# Designing a nanobody against the ATP synthase epsilon chain

The target is the ATP synthase epsilon chain from Clostridium.

Target sequence: MNKFKLIVTTPERVLISGEVSRVLCKNAVGEFEILAGHQPYLTATVPTVTRIDDENGESKYLFTSTGLMKVQNNEVTFCVNSAEWPEEIDEARAMNAKQRAEERLKNKTDELDEKRAKLALARAMSRLKLKEM

Starting nanobody, numbered sequentially along the chain rather than by an antibody scheme: QVQLQESGGGLVQPGGSLRLSCAASGTITLSPLSGWYRQAPGKERELVASIFFVPITAYAESVEGRFTISRDNVKNTLYLQMNSLKPEDTAMYYCRDFELTSWGQGTQVTVSS

All structures and binding changes described here are computational predictions, not experimental observations.

## Val54→Glu

The binder's Val54, in CDR2, has no lasting contact with the target. What happens when it becomes a negatively charged glutamate?

Prediction: The replacement is computed to be favorable, and this mutant becomes the running best. Glu54 makes no lasting contact either, although the neighboring Phe53 now rests against the target's Asn81. Any benefit is probably indirect, perhaps through the way the loop sits.

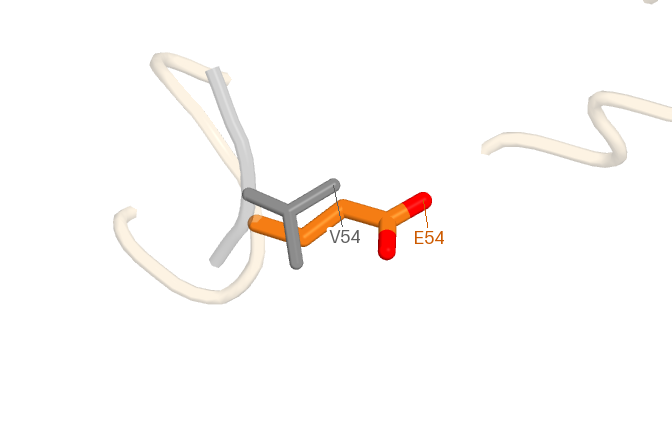
Val54→Glu, with the old side chain gray and the new one orange; target residues, blue in these close-ups, are too distant to be drawn here. The close-ups each come from a single predicted structure, whose polar contacts are dashed; only those that persist from model to model count as bonds in the text.

## Leu33→Asn

Leu33, in CDR1, lies against the target's Thr66 and Gly67. How does a polar side chain of similar size fare?

Prediction: The computed effect is neutral, so Leu33 stays. Asn33 gives up that packing and hydrogen-bonds to the target's Asn81, while the binder's Phe52 gains contact with Gly67. The gains and losses may simply cancel.

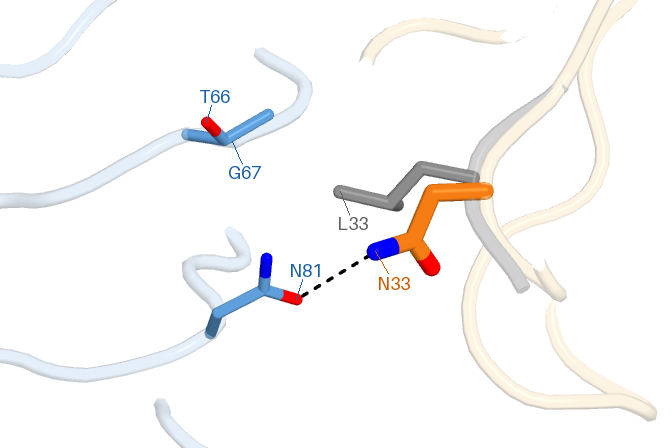
Leu33→Asn beside the target's Thr66, Gly67 and Asn81.

## Pro32→Asn

Pro32, also in CDR1, makes no stable contact with the target. Does exchanging its rigid ring for asparagine matter?

Prediction: This change is computed to be favorable and joins Glu54 in the running best. Asn32 also stays off the target, and the binder's Phe53 and Glu61 lose their contacts with the target's Asn81 and Gln72, respectively. The contacts do not explain the gain, though removing proline might let the backbone settle differently.

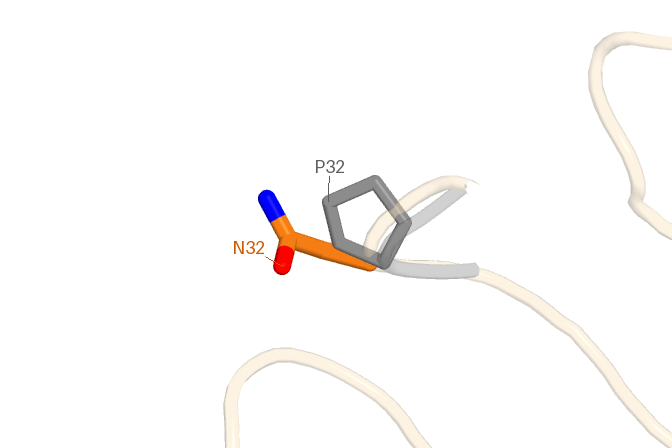
Pro32→Asn, with no target residue near enough to be drawn.

## Leu33→Ser

The binder's Leu33 still packs against the target's Thr66 and Gly67. What does a much smaller serine do here?

Prediction: Computed binding is essentially unchanged, and leucine is kept. Ser33 only grazes the target's Asn81, but the binder's Phe52 picks up target Gly67 and its Phe53 picks up Asn81. These aromatic residues may make up for the lost packing.

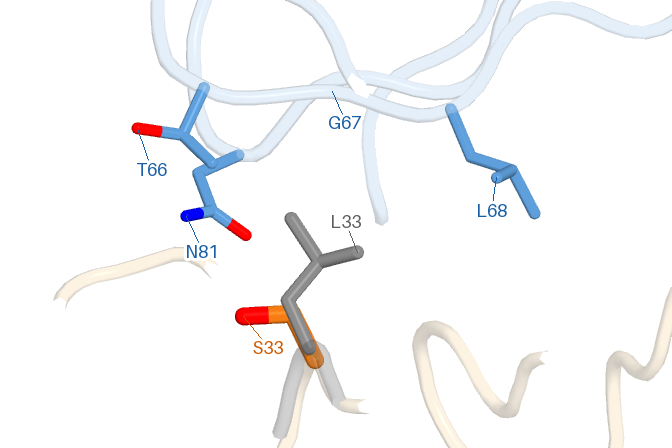
Leu33→Ser with the target's Thr66, Gly67, Leu68 and Asn81.

## Glu99→Tyr

Glu99, in CDR3, hydrogen-bonds to the target's Asn81 and touches Leu119 on a target helix. How does an aromatic ring compare?

Prediction: Tyrosine is computed to be unfavorable, so Glu99 remains. Tyr99 packs against the target's Thr66 and Leu119, and the binder's Phe53 reaches Asn81, but the hydrogen bond is gone. The added packing apparently cannot repay the loss of that bond, or of a negative charge near basic target residues.

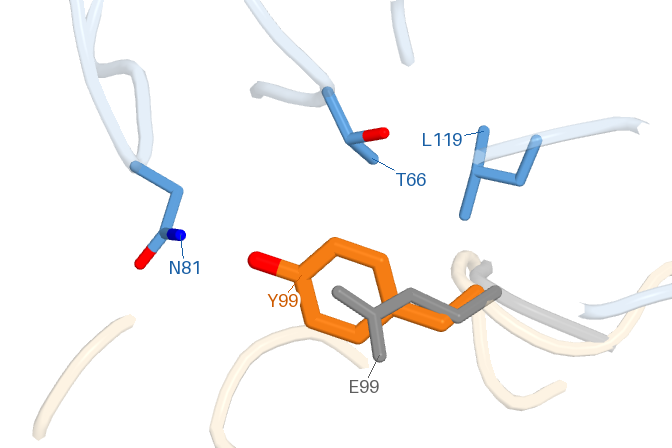
Glu99→Tyr among the target's Thr66, Asn81 and Leu119.

## Ile28→Lys

In CDR1, Ile28 makes a hydrophobic contact with the target's helical Leu112. What follows from putting a long, positively charged lysine there?

Prediction: The mutant is computed to be unfavorable and is set aside. Lys28 leaves Leu112 and lies against the target's Arg116, bringing like charges together. Repulsion and the lost hydrophobic contact probably both contribute.

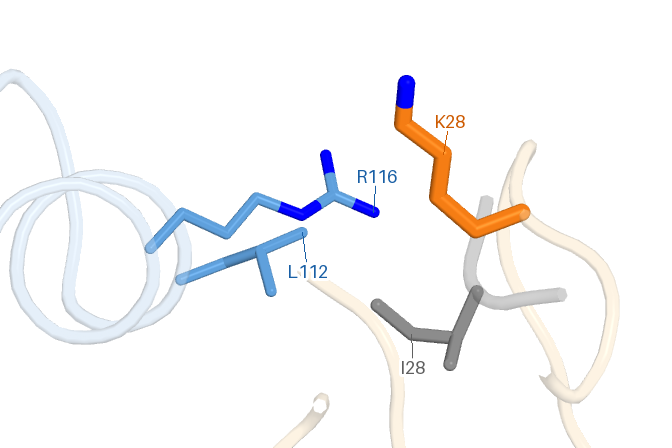
Ile28→Lys near the target's Leu112 and Arg116.

## Ala58→Asn

Ala58, in CDR2, only brushes the target's strand residues Leu42, Leu68 and Lys70. What is the effect of a larger, polar asparagine?

Prediction: The effect is computed to be strongly unfavorable, and the running best keeps alanine. Asn58 does pack against Leu68 and Lys70, but no hydrogen bond to the target appears. An amide that sheds water without finding a polar partner is costly, which may be the problem here.

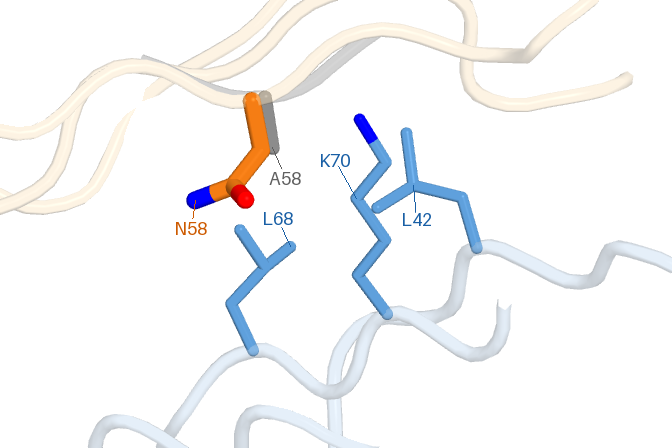
Ala58→Asn facing the target's Leu42, Leu68 and Lys70.

## Ser102→Gln

Ser102, in CDR3, hydrogen-bonds to Lys115 on a target helix. How does a longer polar side chain behave?

Prediction: Glutamine is computed to make little difference, and Ser102 is retained. Gln102 loses the hydrogen bond and is left only skimming Lys115. The bond therefore seems to be worth little, perhaps because water can take its place.

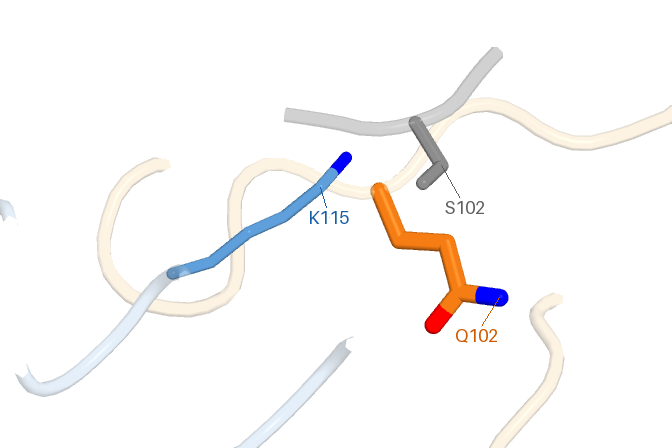
Ser102→Gln next to the target's Lys115.

## Ala58→Leu

The binder's Ala58 remains in faint contact with the target's Leu42, Leu68 and Lys70. What about leucine, which is close to asparagine in size but nonpolar?

Prediction: Leucine is computed to be favorable and enters the running best alongside Asn32 and Glu54. Leu58 packs against Leu68 and Lys70, and the binder's Glu61 regains contact with the target's Gln72. Asparagine reached the same partners with the opposite result, so the site appears to reward hydrocarbon, which suits both Leu68 and the nonpolar stem of Lys70.

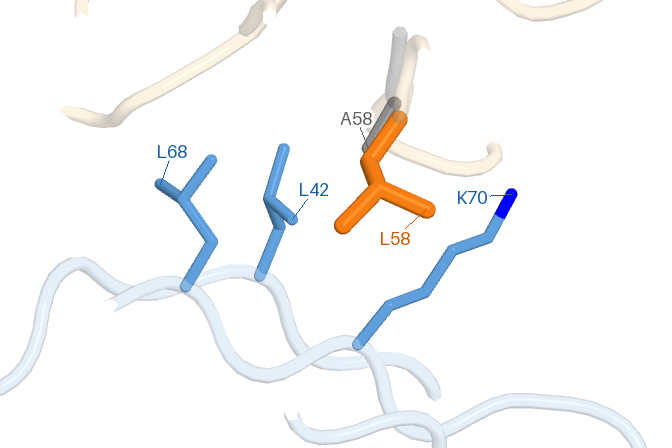
Ala58→Leu facing the target's Leu42, Leu68 and Lys70.

## Phe53→Gly

Phe53, in CDR2, rests on Pro11 in a target loop. What happens if its side chain is removed altogether?

Prediction: The removal is computed to be roughly neutral, and Phe53 stays in place. Gly53 has no persistent contact with the target. Either the ring contributes little, or the backbone freedom of glycine offsets its loss.

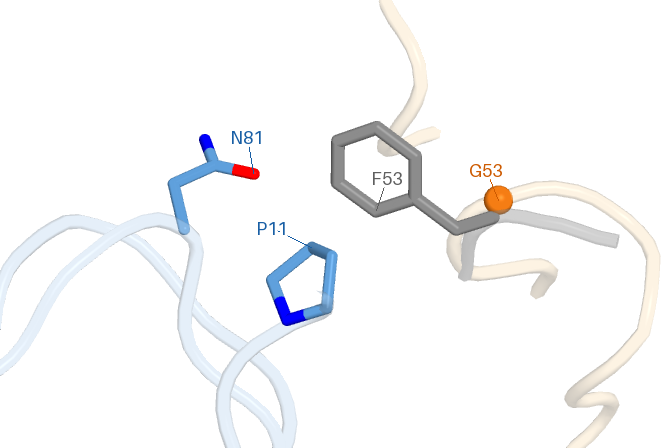
Phe53→Gly near the target's Pro11 and Asn81.

## Phe52→Leu

Next door in CDR2, Phe52 packs against the target's Pro11, Cys79 and Val80. How does a smaller hydrophobic side chain fare?

Prediction: An unfavorable change is computed, so phenylalanine is kept. Leu52 holds on to Cys79 and Val80 but trades Pro11 for the target's Leu68. The binder's Phe98 also loses Leu68, and its Glu99 loses the hydrogen bond to the target's Asn81. The broad ring may both fill this site and help keep CDR3 in position.

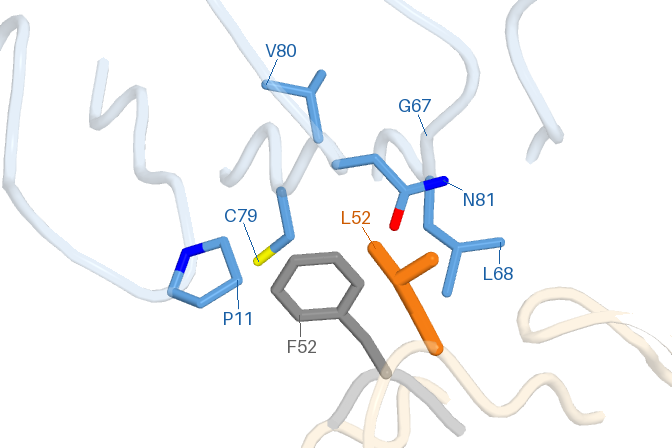
Phe52→Leu among the target's Pro11, Gly67, Leu68, Cys79, Val80 and Asn81.

## Thr101→Trp

Thr101, in CDR3, makes only glancing contact with the target's Lys115. What does a bulky tryptophan do in its place?

Prediction: Binding is computed to stay about level, and the mutant is not carried forward. Trp101 packs against the target's Ala28, Val46, Lys115 and Leu119 and forms a backbone hydrogen bond with Lys115, while the binder's Leu100 reaches the target's Leu112. Why this brings no gain is unclear, but a wider footprint evidently need not improve predicted binding.

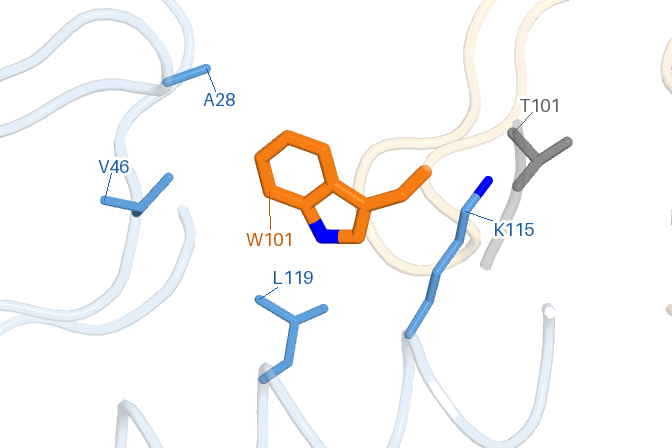
Thr101→Trp with the target's Ala28, Val46, Lys115 and Leu119.

## Leu58→Val

The binder's Leu58 sits against the target's Leu68 and Lys70. How does the shorter valine, also hydrophobic, compare?

Prediction: Shortening the side chain is computed to be unfavorable, and Leu58 stays. Val58 touches the target's Leu42 and Lys70 but no longer Leu68; elsewhere, the binder's Glu99 gains contact with target Leu119. Taken with alanine and asparagine, this suggests the position needs both nonpolar character and enough reach to cover Leu68.

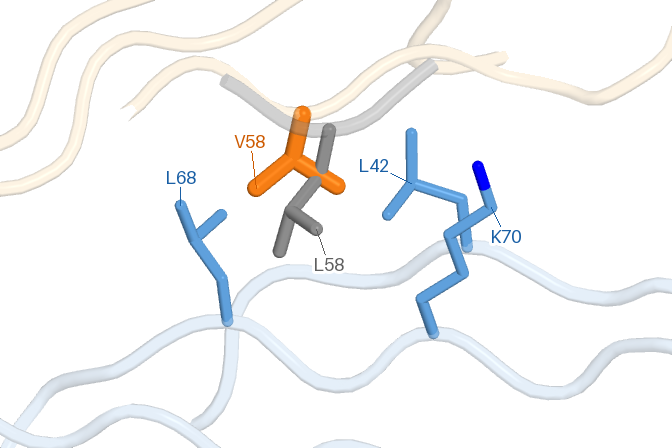
Leu58→Val beside the target's Leu42, Leu68 and Lys70.

## Leu33→Phe

In the running best, Leu33 now contacts the target's Thr66, Gly67 and Leu68. What comes of enlarging it to phenylalanine?

Prediction: The larger residue is computed to be unfavorable and is dropped. Phe33 has the same partners, so the contacts alone give no explanation. Since asparagine and serine were tolerated in earlier designs, a limit on size is more plausible than a need for hydrophobicity.

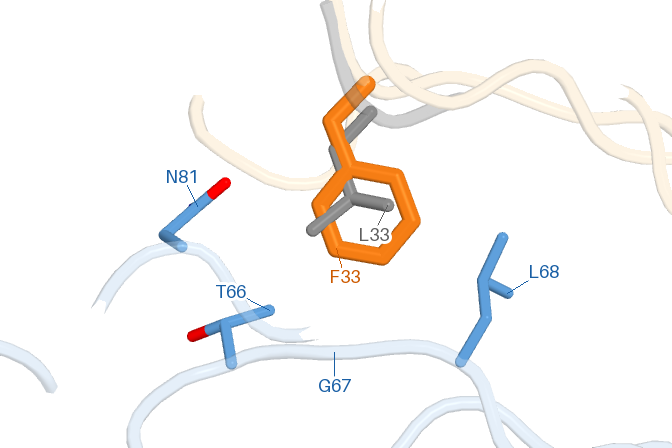
Leu33→Phe with the target's Thr66, Gly67, Leu68 and Asn81.

## Ile56→Ala

Ile56, in CDR2, makes just a light contact with the target's Cys79. What is the result of trimming it to alanine?

Prediction: This trim is computed to be highly unfavorable, so Ile56 remains. Ala56 has no lasting target contact, but so faint a lost touch hardly accounts for the penalty. Isoleucine may support the shape of CDR2 itself.

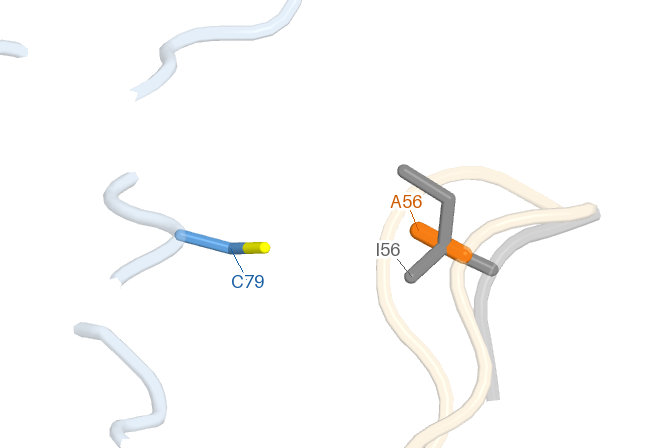
Ile56→Ala near the target's Cys79.

## Ser50→Val

Ser50, in CDR2, lies against the target's Leu68. How does valine, a little larger and nonpolar, do there?

Prediction: The computed outcome is strongly unfavorable, and serine is retained. Val50 still touches Leu68, while the binder's Phe52 shifts from the target's Pro11 to Leu68 and its Thr101 gains a hydrogen bond to target Lys115. The branched side chain may crowd a tight spot and displace its neighbors.

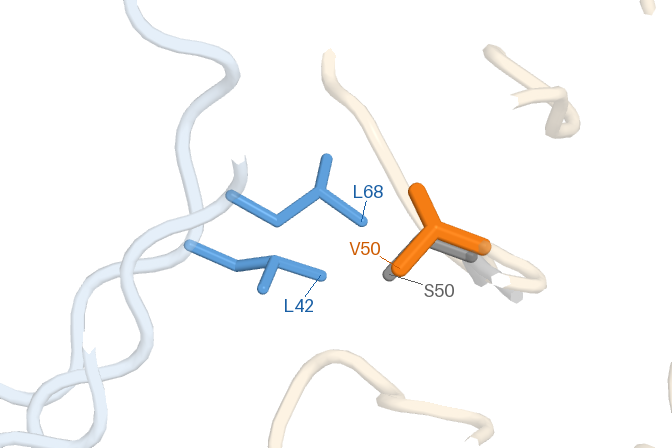
Ser50→Val with the target's Leu42 and Leu68.

## Phe98→Asp

Phe98, in CDR3, packs against the target's Ala44 and Leu68. What happens when a small, acidic aspartate takes over?

Prediction: Aspartate is computed to be unfavorable, leaving the running best as it is. Asp98 touches the target's Thr66 instead, and the binder's Glu99 swaps its hydrogen bond with target Asn81 for a salt bridge with Arg116. The binder's Leu33 loses target Thr66, its Phe52 moves from Pro11 to Leu68, and its Phe53 gains Asn81. The new salt bridge seemingly cannot make up for uncovering a hydrophobic patch.

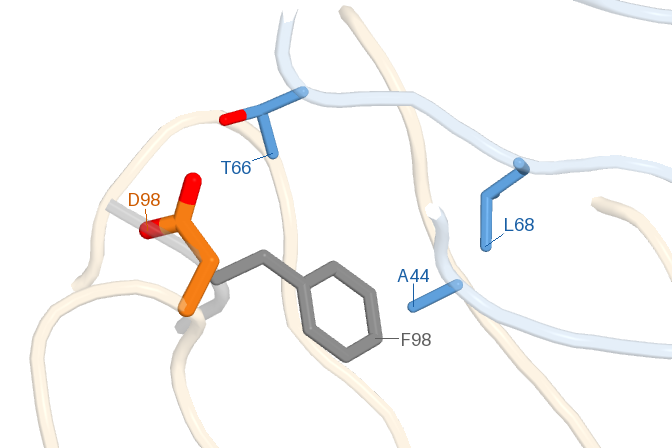
Phe98→Asp among the target's Ala44, Thr66 and Leu68.

## Ser50→Asp

The binder's Ser50 still sits against the target's Leu68. How does a negatively charged side chain fare here?

Prediction: This replacement is computed to be very unfavorable, and Ser50 is kept. Asp50 touches Leu68, which offers its charge no partner. The binder's Leu33 loses the target's Thr66 and Leu68, its Phe52 loses Pro11, and its Phe53 moves onto Leu68, Cys79 and Val80. With valine also heavily penalized, limited room is the likely shared cause, perhaps compounded here by burying a charge.

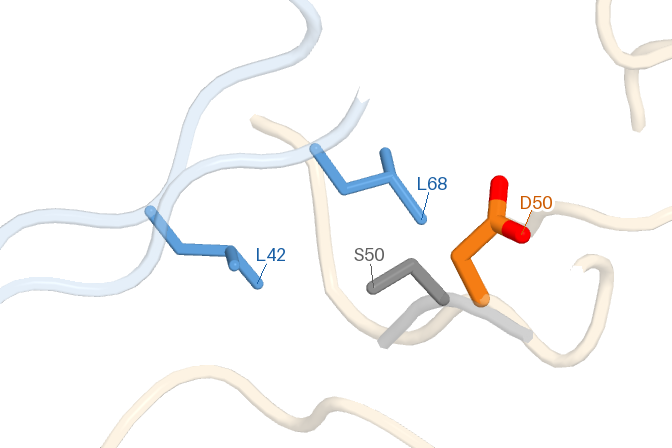
Ser50→Asp with the target's Leu42 and Leu68.

## The final design

The best design overall carries Pro32→Asn, Val54→Glu and Ala58→Leu. Relative to the starting nanobody, it is computed to be much more favorable, and its interface is predicted with confidence.

Final sequence: QVQLQESGGGLVQPGGSLRLSCAASGTITLSNLSGWYRQAPGKERELVASIFFEPITLYAESVEGRFTISRDNVKNTLYLQMNSLKPEDTAMYYCRDFELTSWGQGTQVTVSS

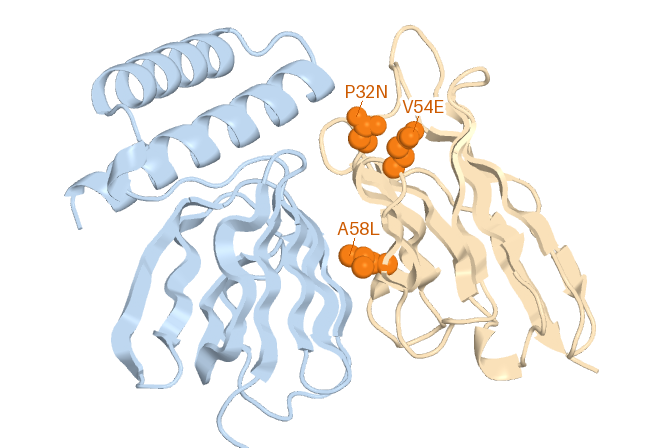
The final complex, with the target pale blue, the binder pale orange and the side chains that differ from the start as orange spheres.

## What this target wants from a binder

The predictions favor close, largely hydrophobic coverage of the target's strands around Leu68. On the binder, that means a leucine at 58 to reach target Leu68 and Lys70, a phenylalanine at 52 over Pro11, Cys79 and Val80, and another at 98 over Ala44 and Leu68. They also favor keeping the binder's Ser50 small and retaining its Ile56. Asn32 and Glu54 help without lasting target contacts of their own.

Among polar contacts, the predictions favor keeping the binder's Glu99, which hydrogen-bonds to the target's Asn81. The modelled interface also pairs binder Glu64 and Tyr59 with target Lys70, through a salt bridge and a backbone hydrogen bond, and places binder Leu47 on target Leu42 and Thr43, though these positions are untested. Binder positions 53, 101 and 102 tolerate the replacements tried, and position 33 accepts smaller or polar residues.

The predictions argue against extra bulk at binder positions 33 and 50, polar or charged groups without partners against the target's Leu68, and a positive charge near its Arg116.